Q: What is the target?

A: It is a GbsR/MarR family transcriptional regulator from Micromonosporaceae, possibly just one domain of it. The site spans a helical surface and neighbouring strands and loops.

Q: We start from these sequences.

Target: MPVQPGPPEGQRDEEALRAYVERMARVLSDWGFPRMAARILMLMMVQEEQELTAAQIAAGLGVSPAAVSTSVRYLQQLGMLIREPVPGSRRDVYRLPDDPWYSVSMTKGGLFTTLSKMSREGLGAAGGETTAAGARIKEIADFYEYLHDEVTGLLERWLEVRNDARATAR

Minibinder, 69 residues: MSEIYEILKRYFPDQEEEDLEDIAEFFLENKDAGEYVDQDIMIVVDMYDDNISDEELQELKDEIKEALQ

Co-folded model of the target and the binder:
């Protein structure tokens, strides 16, 4: 199958973007990310406006106020969405942060730190690291700590790549 | 029907009962939301009645927050 040509440069294919939003949201949800939050996130990714109101999000996805509230709160708590007031308006708008919000899946809720800490709490109950069980527990706790350090370093290096790319594009 | 539902029905009488029940249940399940309670109320207002007066909006906020205590 030959690669289909995209729309002329600068022209948007809104039907294709709508389908893209749902396809990407499904992929994210298959990996455990809440589906509605993923839909909002992908909607924000493809829209040309930097900001949307809750009504615009709901209209874009055909969903209720409760669904929007639940999902924007989830995204806000993860640092993946920012709520901002609009001068002269009672309505807030929502936008993607400038930070690398897309990396949150690797650092969500301090996952590796939490896993290391909770694993290590069982070490004493297992009789310490000199028992067979304790040695296994320590090894896993050390692995999660190592993984946390490595992911942190990787993300720091990525920020340098991104910032260099942004400076060049200016 | 919850007290939250009855408040919502007074302010948004044209909305479907099932939708208002879902929203009321959401508020009750999230009553410890702190700063997000105001955000949740404004999302509902933004979607259902952008013409609500400032006085009515403050009354709605006060009623919801009191009912959640």
């Amino acid at each position: 199958m030959p690669v289909q040509p995209g729309p002329p440069e600068g022209q948007r294919d809104e039907e294709a973007l709508r389908a893209y939003v749902e396809r990407m949201a499904r992929v994210l949800s298959d990996w455990g990310f809440p589906r509605m939050a993923a839909r909002i996130l992908m909607l924000m990714m493809v829209q040309e406006e930097q900001e949307l109101t809750a009504a615009q999000i709901a209209a874009g996805l055909g969903v209720s106020p409760a669904a929007v509230s639940t999902s924007v709160r989830y995204l806000q708590q993860l640092g993946m969405l920012i709520r901002e007031p609009v001068p002269g308006s009672r309505r807030d708008v929502y936008r993607l942060p400038d930070d690398p919000w897309y990396s949150v899946s690797m650092t969500k809720g301090g996952l590796f730190t939490t896993l290391s800490k909770m694993s290590r709490e069982g070490l004493g109950a297992a009789g310490g690291e000199t028992t067979a069980a304790g040695a296994r527990i320590k090894e896993i706790a050390d692995f999660y700590e190592y993984l946390h350090d490595e992911v942190t370093g990787l993300l720091e290096r990525w920020l340098e790549v991104r910032n260099d790319a942004r400076a060049t594009a200016r | 029907m919850s007290e939250i539902y009855e408040i919502l029905k007074r302010y948004f009488p044209d909305q479907e009962e099932e939708d208002l029940e879902d929203i009321a249940e959401f508020f009750l399940e999230n009553k410890d939301a702190g700063e997000y309670v105001d955000q949740d109320i404004m999302i509902v207002v933004d979607m259902y009645d952008d013409n609500i007066s400032d006085e009515e909006l403050q009354e709605l906020k006060d009623e919801i927050k009191e009912a959640l205590q």

How are substitutions in the binder judged?

A: All structures and all effects on binding here are computed, not measured. Each step is compared with the template, the best design up to that point.

Q: Is binding preserved with aspartate 22 to glutamate?

A: Yes, it is predicted to be essentially preserved. In the binder's second helix, Asp22 has no steady contact, while the longer glutamate hydrogen-bonds to the target's Ser64. That bond brings no clear benefit, and the template stays.

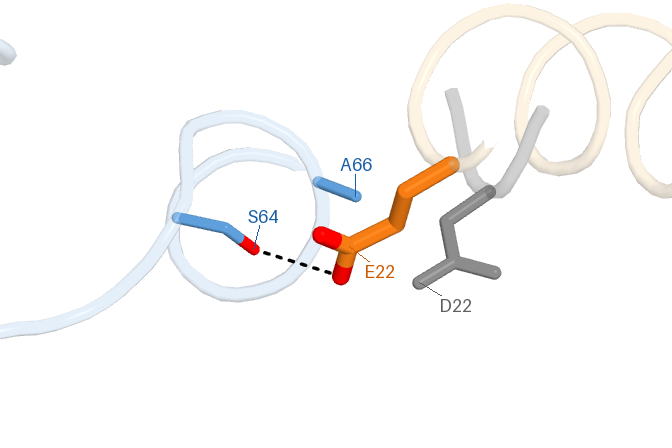
Aspartate 22 to glutamate near target Ser64 and Ala66, with the old side chain gray, the new one orange and target residues blue. Each close-up shows one of several predicted models, with close polar atoms joined by dashes; the text follows the consensus of the predictions, so the two can differ.

Q: What's the likely effect of glutamine 39 to glutamate with leucine 57 to methionine?

A: Likely a loss in binding. Gln39, in the binder's third helix, hydrogen-bonds to the target's Gln76 and Arg83, and Leu57, in the fourth, rests against target Arg90. The variant cannot be placed reliably, so its contacts are unknown and neither substitution can be singled out.

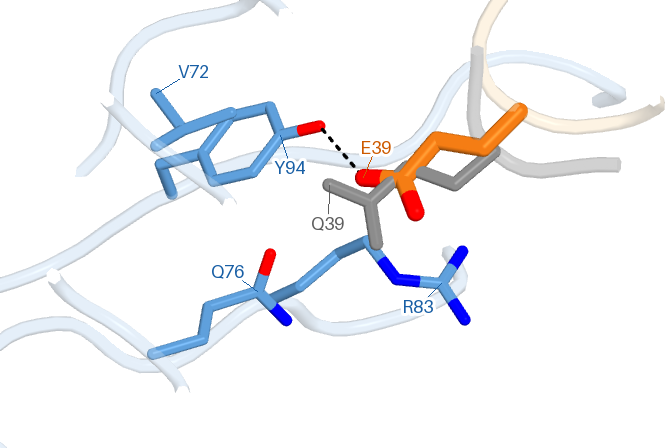
Glutamine 39 to glutamate, with target Val72, Gln76, Arg83 and Tyr94.

Q: What is the expected outcome of glutamine 39 to arginine alone?

A: Probably diminished binding, again without a dependable model of the complex. Arginine would put a long, positive side chain beside the target's Arg83, plausibly a poor replacement for a neutral hydrogen-bonding amide.

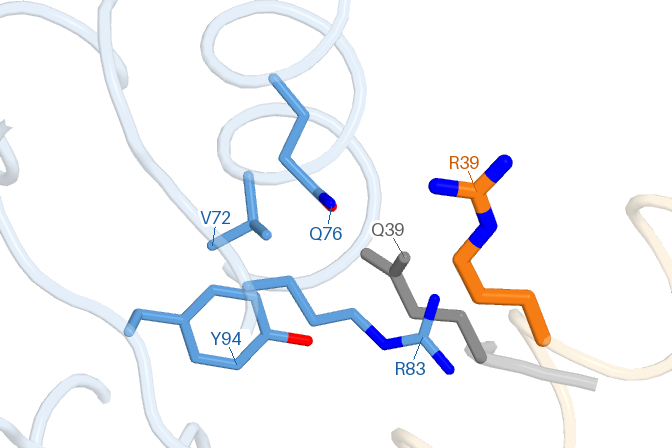
Glutamine 39 to arginine, with target Gln76 and Arg83.

Q: Verdict on aspartate 40 to glutamine with isoleucine 52 to tryptophan?

A: Strongly detrimental, by prediction. The binder's Asp40, in the third helix, forms a salt bridge with target Arg73, and its loop residue Ile52 bonds through the backbone to target Arg90. No trustworthy arrangement emerges for the variant. Lost charge, added bulk or both could be responsible.

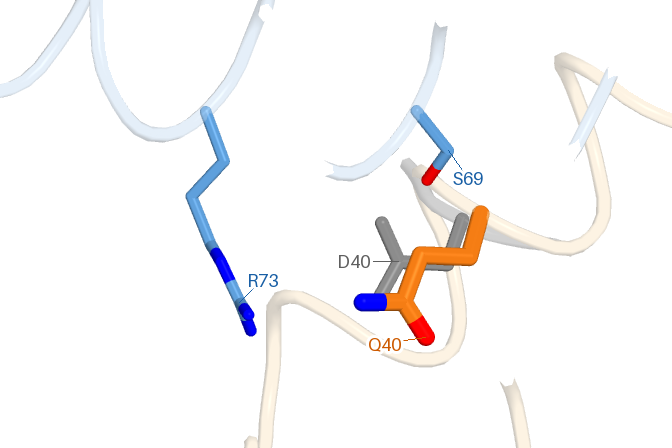
Aspartate 40 to glutamine, with target Ser69 and Arg73.

Q: Does binding hold with alanine 33 to glutamate?

A: Yes, it is expected to stay about level. This binder loop residue goes from grazing the target's Arg73 to lying against it in a salt bridge. Arg73 already pairs with the binder's Asp40, which may leave little to gain. The substitution is not kept.

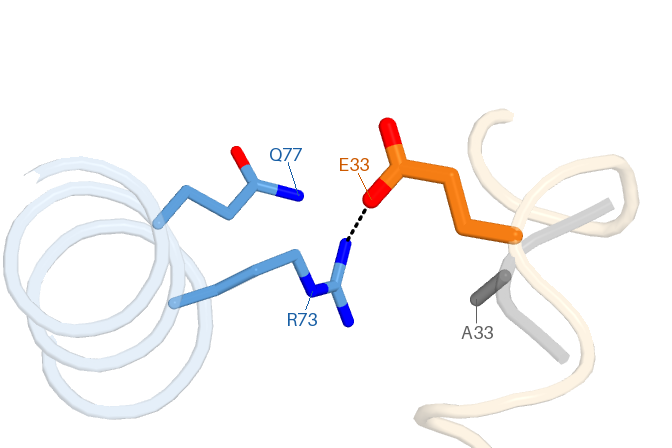
Alanine 33 to glutamate, with target Arg73 and Gln77.

Q: What's the likely effect of glutamate 25 to aspartate with isoleucine 52 to methionine?

A: Likely a gain in binding, and both enter the template. Binder position 25, in the second helix, has no steady contact in either form, and Met52 keeps the backbone bond to target Arg90. The contacts explain neither the gain nor which substitution supplies it.

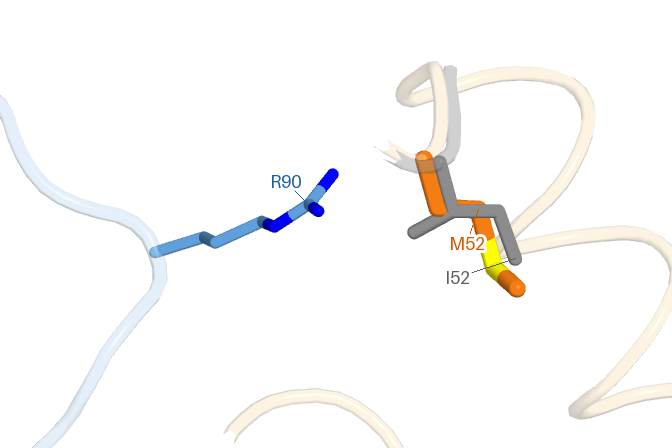
Isoleucine 52 to methionine, with target Arg90.

Q: What is the expected outcome of methionine 47 to isoleucine?

A: Probably improved binding, so it is carried forward. In the binder's third helix, Met47 touches the target's Ala55, Ala58, Ser64 and Pro65. Isoleucine sits against Ala54, Ala58 and Pro65, and the binder's Asp46 now also meets Ala54. A compact, branched side chain seems to fit this small nonpolar patch better than a long, flexible one.

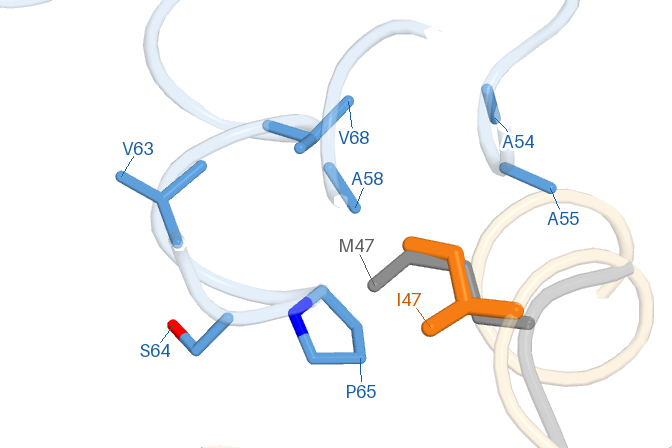
Methionine 47 to isoleucine, with target Ala54, Ala55, Ala58, Ser64 and Pro65.

Q: Verdict on glutamine 39 to histidine?

A: Detrimental, in the prediction. Histidine still leans on the target's Arg83 and hydrogen-bonds to it, but gives up the bond to Gln76. The binder's Val44 and Ile47 gain contact with target Pro65 and Val68, respectively, without making up the difference. The Gln76 bond may be what matters.

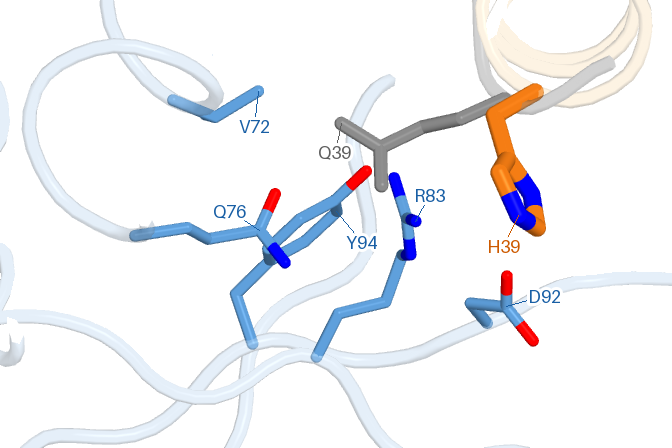
Glutamine 39 to histidine, with target Gln76, Arg83 and Tyr94.

Q: Is binding preserved with aspartate 22 to glutamate plus phenylalanine 26 to valine?

A: Preserved and greatly improved, as modelled, and both join the template. Glu22 hydrogen-bonds to the target's Ser64 and touches Ala66. A helical turn away, Phe26 covers target Ala66, Ser69 and Thr70, whereas valine meets only Ala66. The binder's Ile23 also reaches Ala66, and its Tyr36 bonds to target Gln77, though its Asn30 loses a bond to Arg73.

Removing the ring may let the helix settle better. Glu22 alone made little difference earlier, but valine is never tried alone, so the gain belongs to the pair.

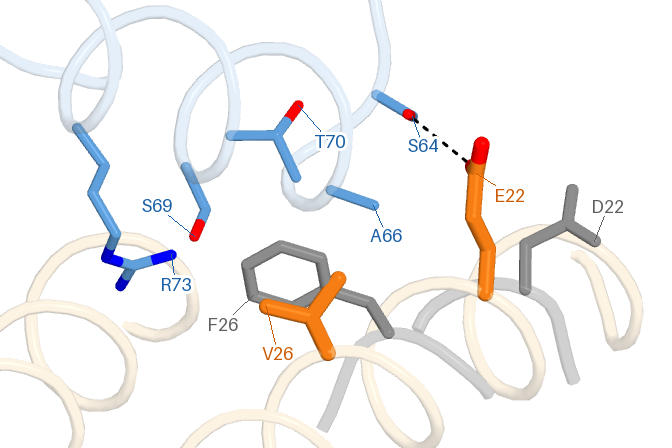
Phenylalanine 26 to valine and aspartate 22 to glutamate, with target Ser64, Ala66, Ser69 and Thr70.

Q: What's the likely effect of glutamine 39 to phenylalanine with methionine 52 to leucine?

A: Likely a large loss in binding. The ring spreads across the target's Ser69, Val72, Arg73, Arg83 and Tyr94 but cannot hydrogen-bond to Gln76. Leu52 keeps the backbone bond to Arg90. Meanwhile the binder's Ile43 loses target Pro65, and its Asp46 loses Ala55. The ring may be displacing the helix, although leucine could contribute.

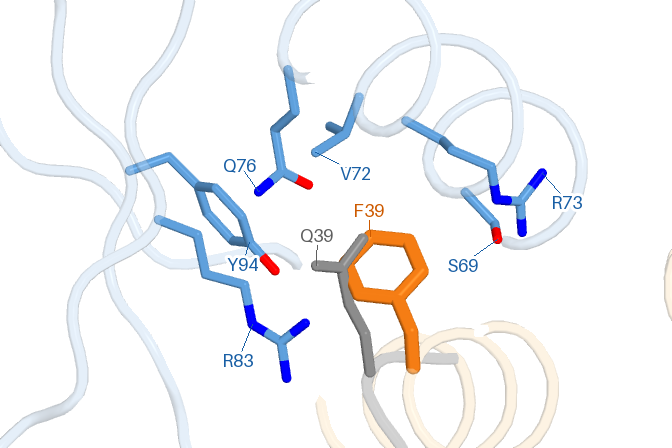
Glutamine 39 to phenylalanine, with target Ser69, Val72, Arg73, Gln76, Arg83 and Tyr94.

Q: What is the expected outcome of glutamate 22 to proline with asparagine 30 to histidine?

A: Probably unchanged binding. Proline drops the bond to target Ser64 and only brushes Ala66. Further along the second helix, histidine lies against and bonds to target Arg73, which Asn30 hardly reaches. The binder's Tyr36 loses its bond to Gln77. Gains and losses may cancel, and the template stands.

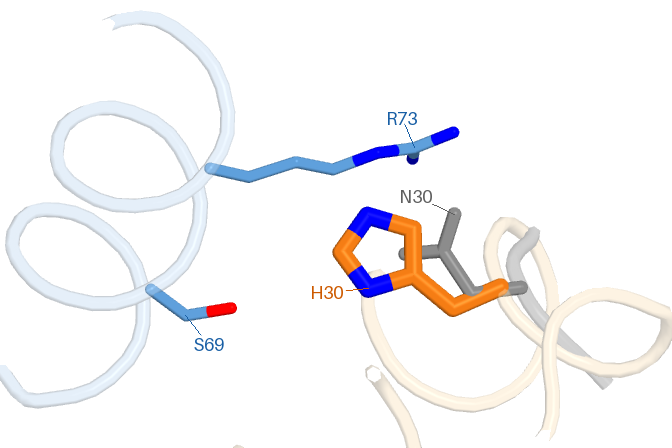
Asparagine 30 to histidine, with target Ser69 and Arg73.

Q: Verdict on aspartate 40 to glutamate with aspartate 49 to glutamine?

A: Predicted to be strongly detrimental. Glu40 keeps the hydrogen bond to target Ser69 but loses the Arg73 salt bridge, despite having the same charge. Binder loop position 49 only skims Arg90 either way. The binder's Tyr36 and Ile43 also lose target Gln77 and Pro65, respectively. Side-chain length at 40 looks important, though this pair does not isolate it.

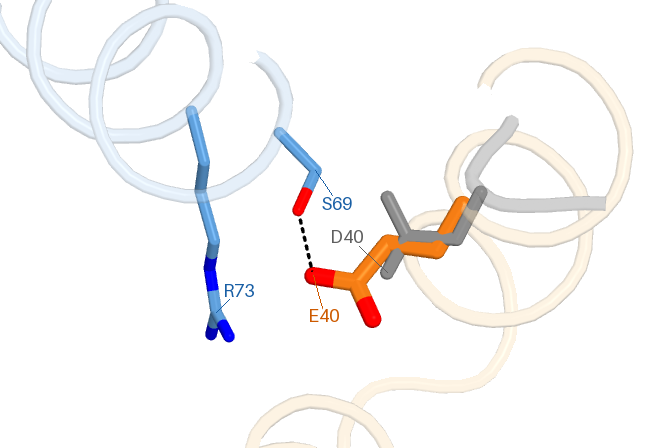
Aspartate 40 to glutamate, with target Ser69 and Arg73.

Q: Does binding survive aspartate 54 to serine?

A: Yes, essentially intact by prediction. The binder's fourth helix loses its salt bridge to target Arg90, along with Leu57's contact there, while the backbone of binder Asp49 picks up a bond to that arginine. The bridge appears dispensable, but with no gain the template keeps Asp54.

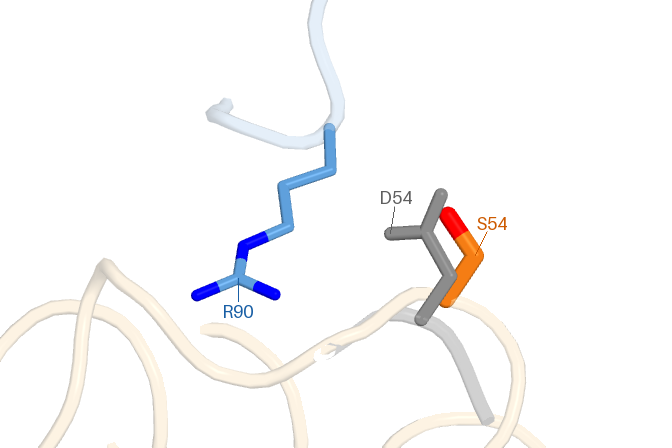
Aspartate 54 to serine, with target Arg90.

Q: What's the likely effect of asparagine 30 to tyrosine with isoleucine 47 to methionine?

A: Likely a loss in binding. Tyr30 adds contact and a hydrogen bond with target Arg73, and the binder's Glu35 pairs with Arg83. But Met47 trades target Ala54 and Val68 for Ala55 and Ser64, the binder's Asp46 leaves Ala54, and its Tyr36 loses Gln77. This fits the earlier preference for isoleucine, without clearing tyrosine.

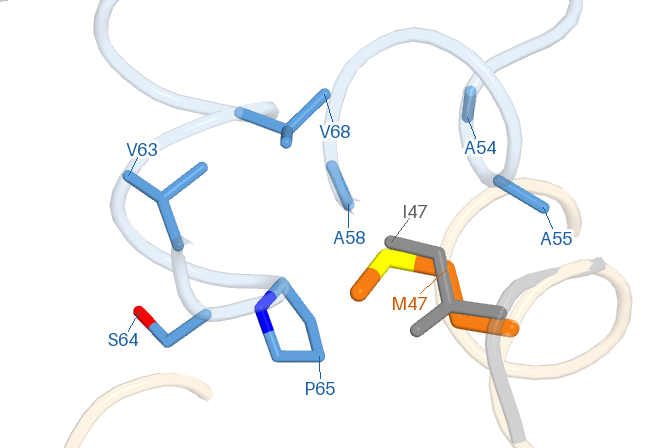
Isoleucine 47 to methionine, with target Ala54, Ala55, Ser64 and Val68.

Q: What is the expected outcome of tyrosine 36 to tryptophan with serine 53 to tyrosine?

A: Probably unchanged binding, so neither is adopted. In the binder's third helix, tryptophan stays against target Arg73 and swaps the Gln77 hydrogen bond for broader contact with Gln76 and Gln77, perhaps an even trade. Binder loop position 53 remains at the fringe of Arg90.

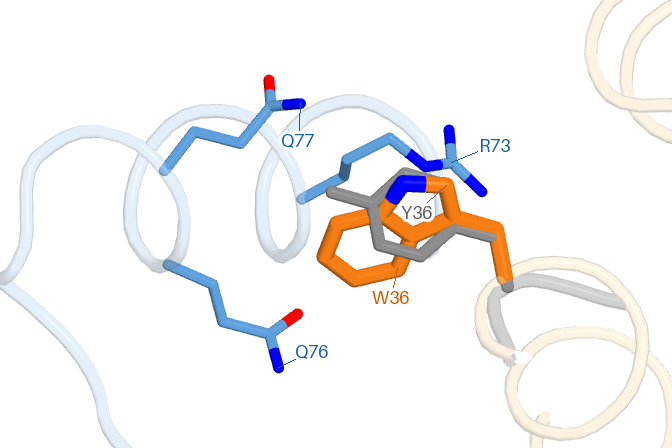
Tyrosine 36 to tryptophan, with target Arg73, Gln76 and Gln77.

Q: Verdict on tyrosine 36 to phenylalanine with isoleucine 47 to leucine?

A: Detrimental, as computed. Phenylalanine keeps contact with target Arg73 but lacks the hydroxyl that bonds to Gln77. Leucine, branching further from the backbone, exchanges target Val68 for Ala55, and the binder's Asp46 again loses Ala54. Either substitution could account for the decline.

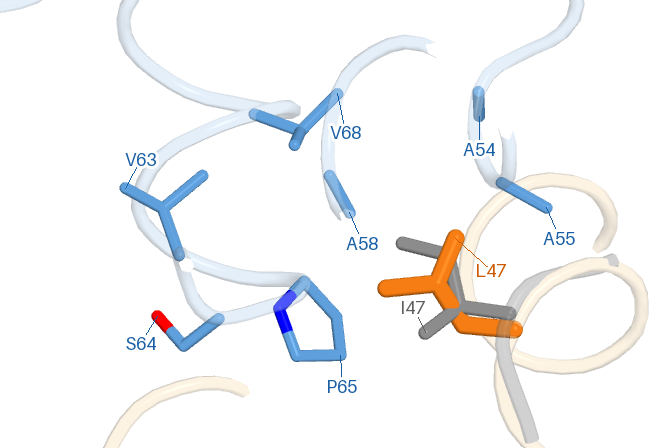
Isoleucine 47 to leucine, with target Ala54, Ala55, Ala58, Pro65 and Val68.

Q: Is binding preserved with aspartate 50 to tyrosine?

A: Yes, the prediction hardly moves. This binder loop residue loses its salt bridge to target Arg91 but still lies against it and keeps its backbone bond to Arg90. The charge seems optional here. The template is unchanged.

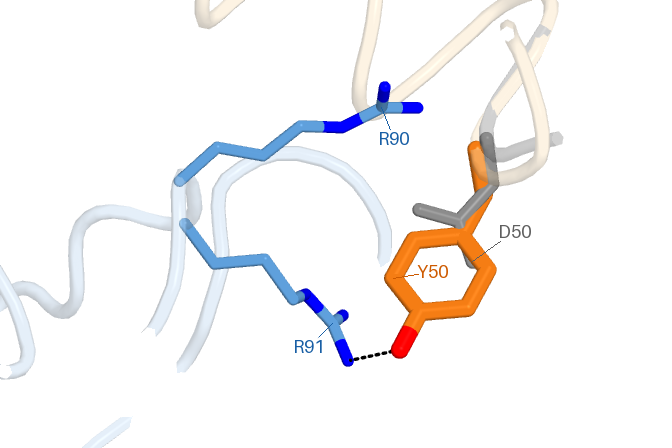
Aspartate 50 to tyrosine, with target Arg90 and Arg91.

Q: What's the likely effect of aspartate 19 to glutamine?

A: Likely no real change. In the binder's second helix, glutamine reaches target Ser64, which aspartate scarcely touches. This peripheral contact apparently adds little, and it is not kept.

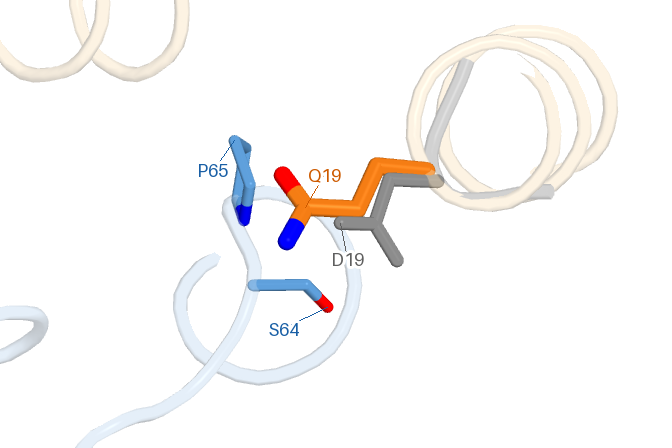
Aspartate 19 to glutamine, with target Ser64 and Pro65.

Q: What is the expected outcome of glutamate 35 to aspartate?

A: Probably unchanged binding. At this third-helix position in the binder, both acids only graze target Arg83, so shortening the side chain has little to disturb. Glu35 stays.

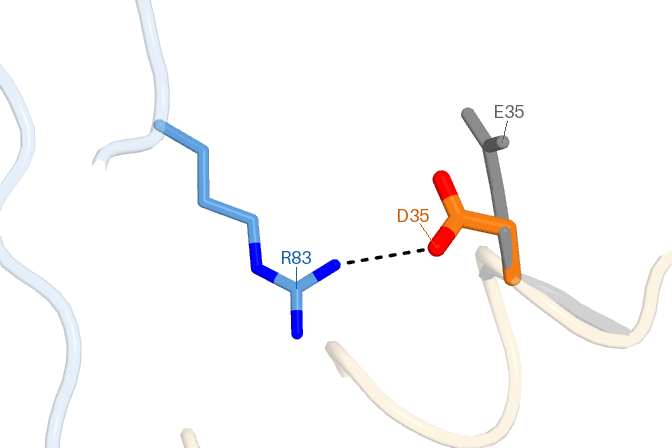
Glutamate 35 to aspartate, with target Arg83.

Q: Which design is best overall?

A: It is the template carrying aspartate 22 to glutamate, glutamate 25 to aspartate, phenylalanine 26 to valine, methionine 47 to isoleucine and isoleucine 52 to methionine. It is predicted to bind far better than the start, with a confidently modelled interface.

Final sequence: MSEIYEILKRYFPDQEEEDLEEIADVFLENKDAGEYVDQDIMIVVDIYDDNMSDEELQELKDEIKEALQ

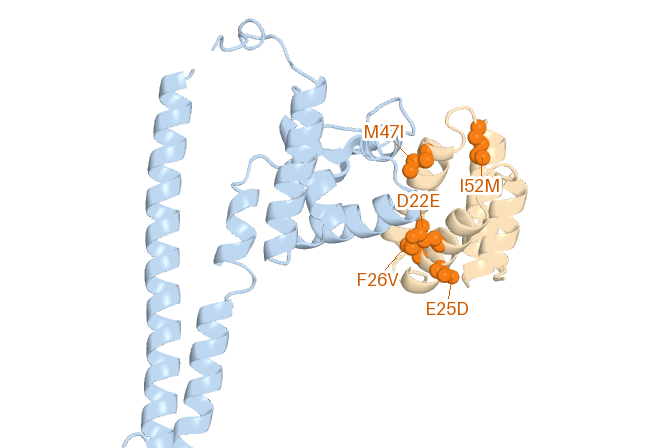
The final complex, with the target pale blue, the binder pale orange and side chains that differ from the start as orange spheres.

Q: What does this target want from a binder?

A: The predictions favor an interface built on the binder's third helix. Ile43 and Ile47 supply branched, nonpolar side chains to the patch around target Ala54, Pro65 and Val68, while Asp46 bonds to the backbone of target Ala54 and Ala55 and pairs with Arg91. Position 39 favors glutamine, bonded to target Gln76. Position 40 appears to need the short acid aspartate, facing target Ser69 and Arg73, and position 36 accepts tyrosine or tryptophan.

On the second helix, the predictions favor a small Val26 together with Glu22, near target Ser64 and Ala66. The binder's loop holds target Arg90 through backbone bonds at 50 and 52, and the salt bridges from 50 and 54 each look expendable.

The predictions argue against arginine or histidine at binder position 39 and methionine at 47. Paired substitutions also cast doubt on glutamate or phenylalanine at 39, glutamine or glutamate at 40, and leucine at 47. Extra contacts at the rim, as at 19 and 33, bring no clear predicted gain.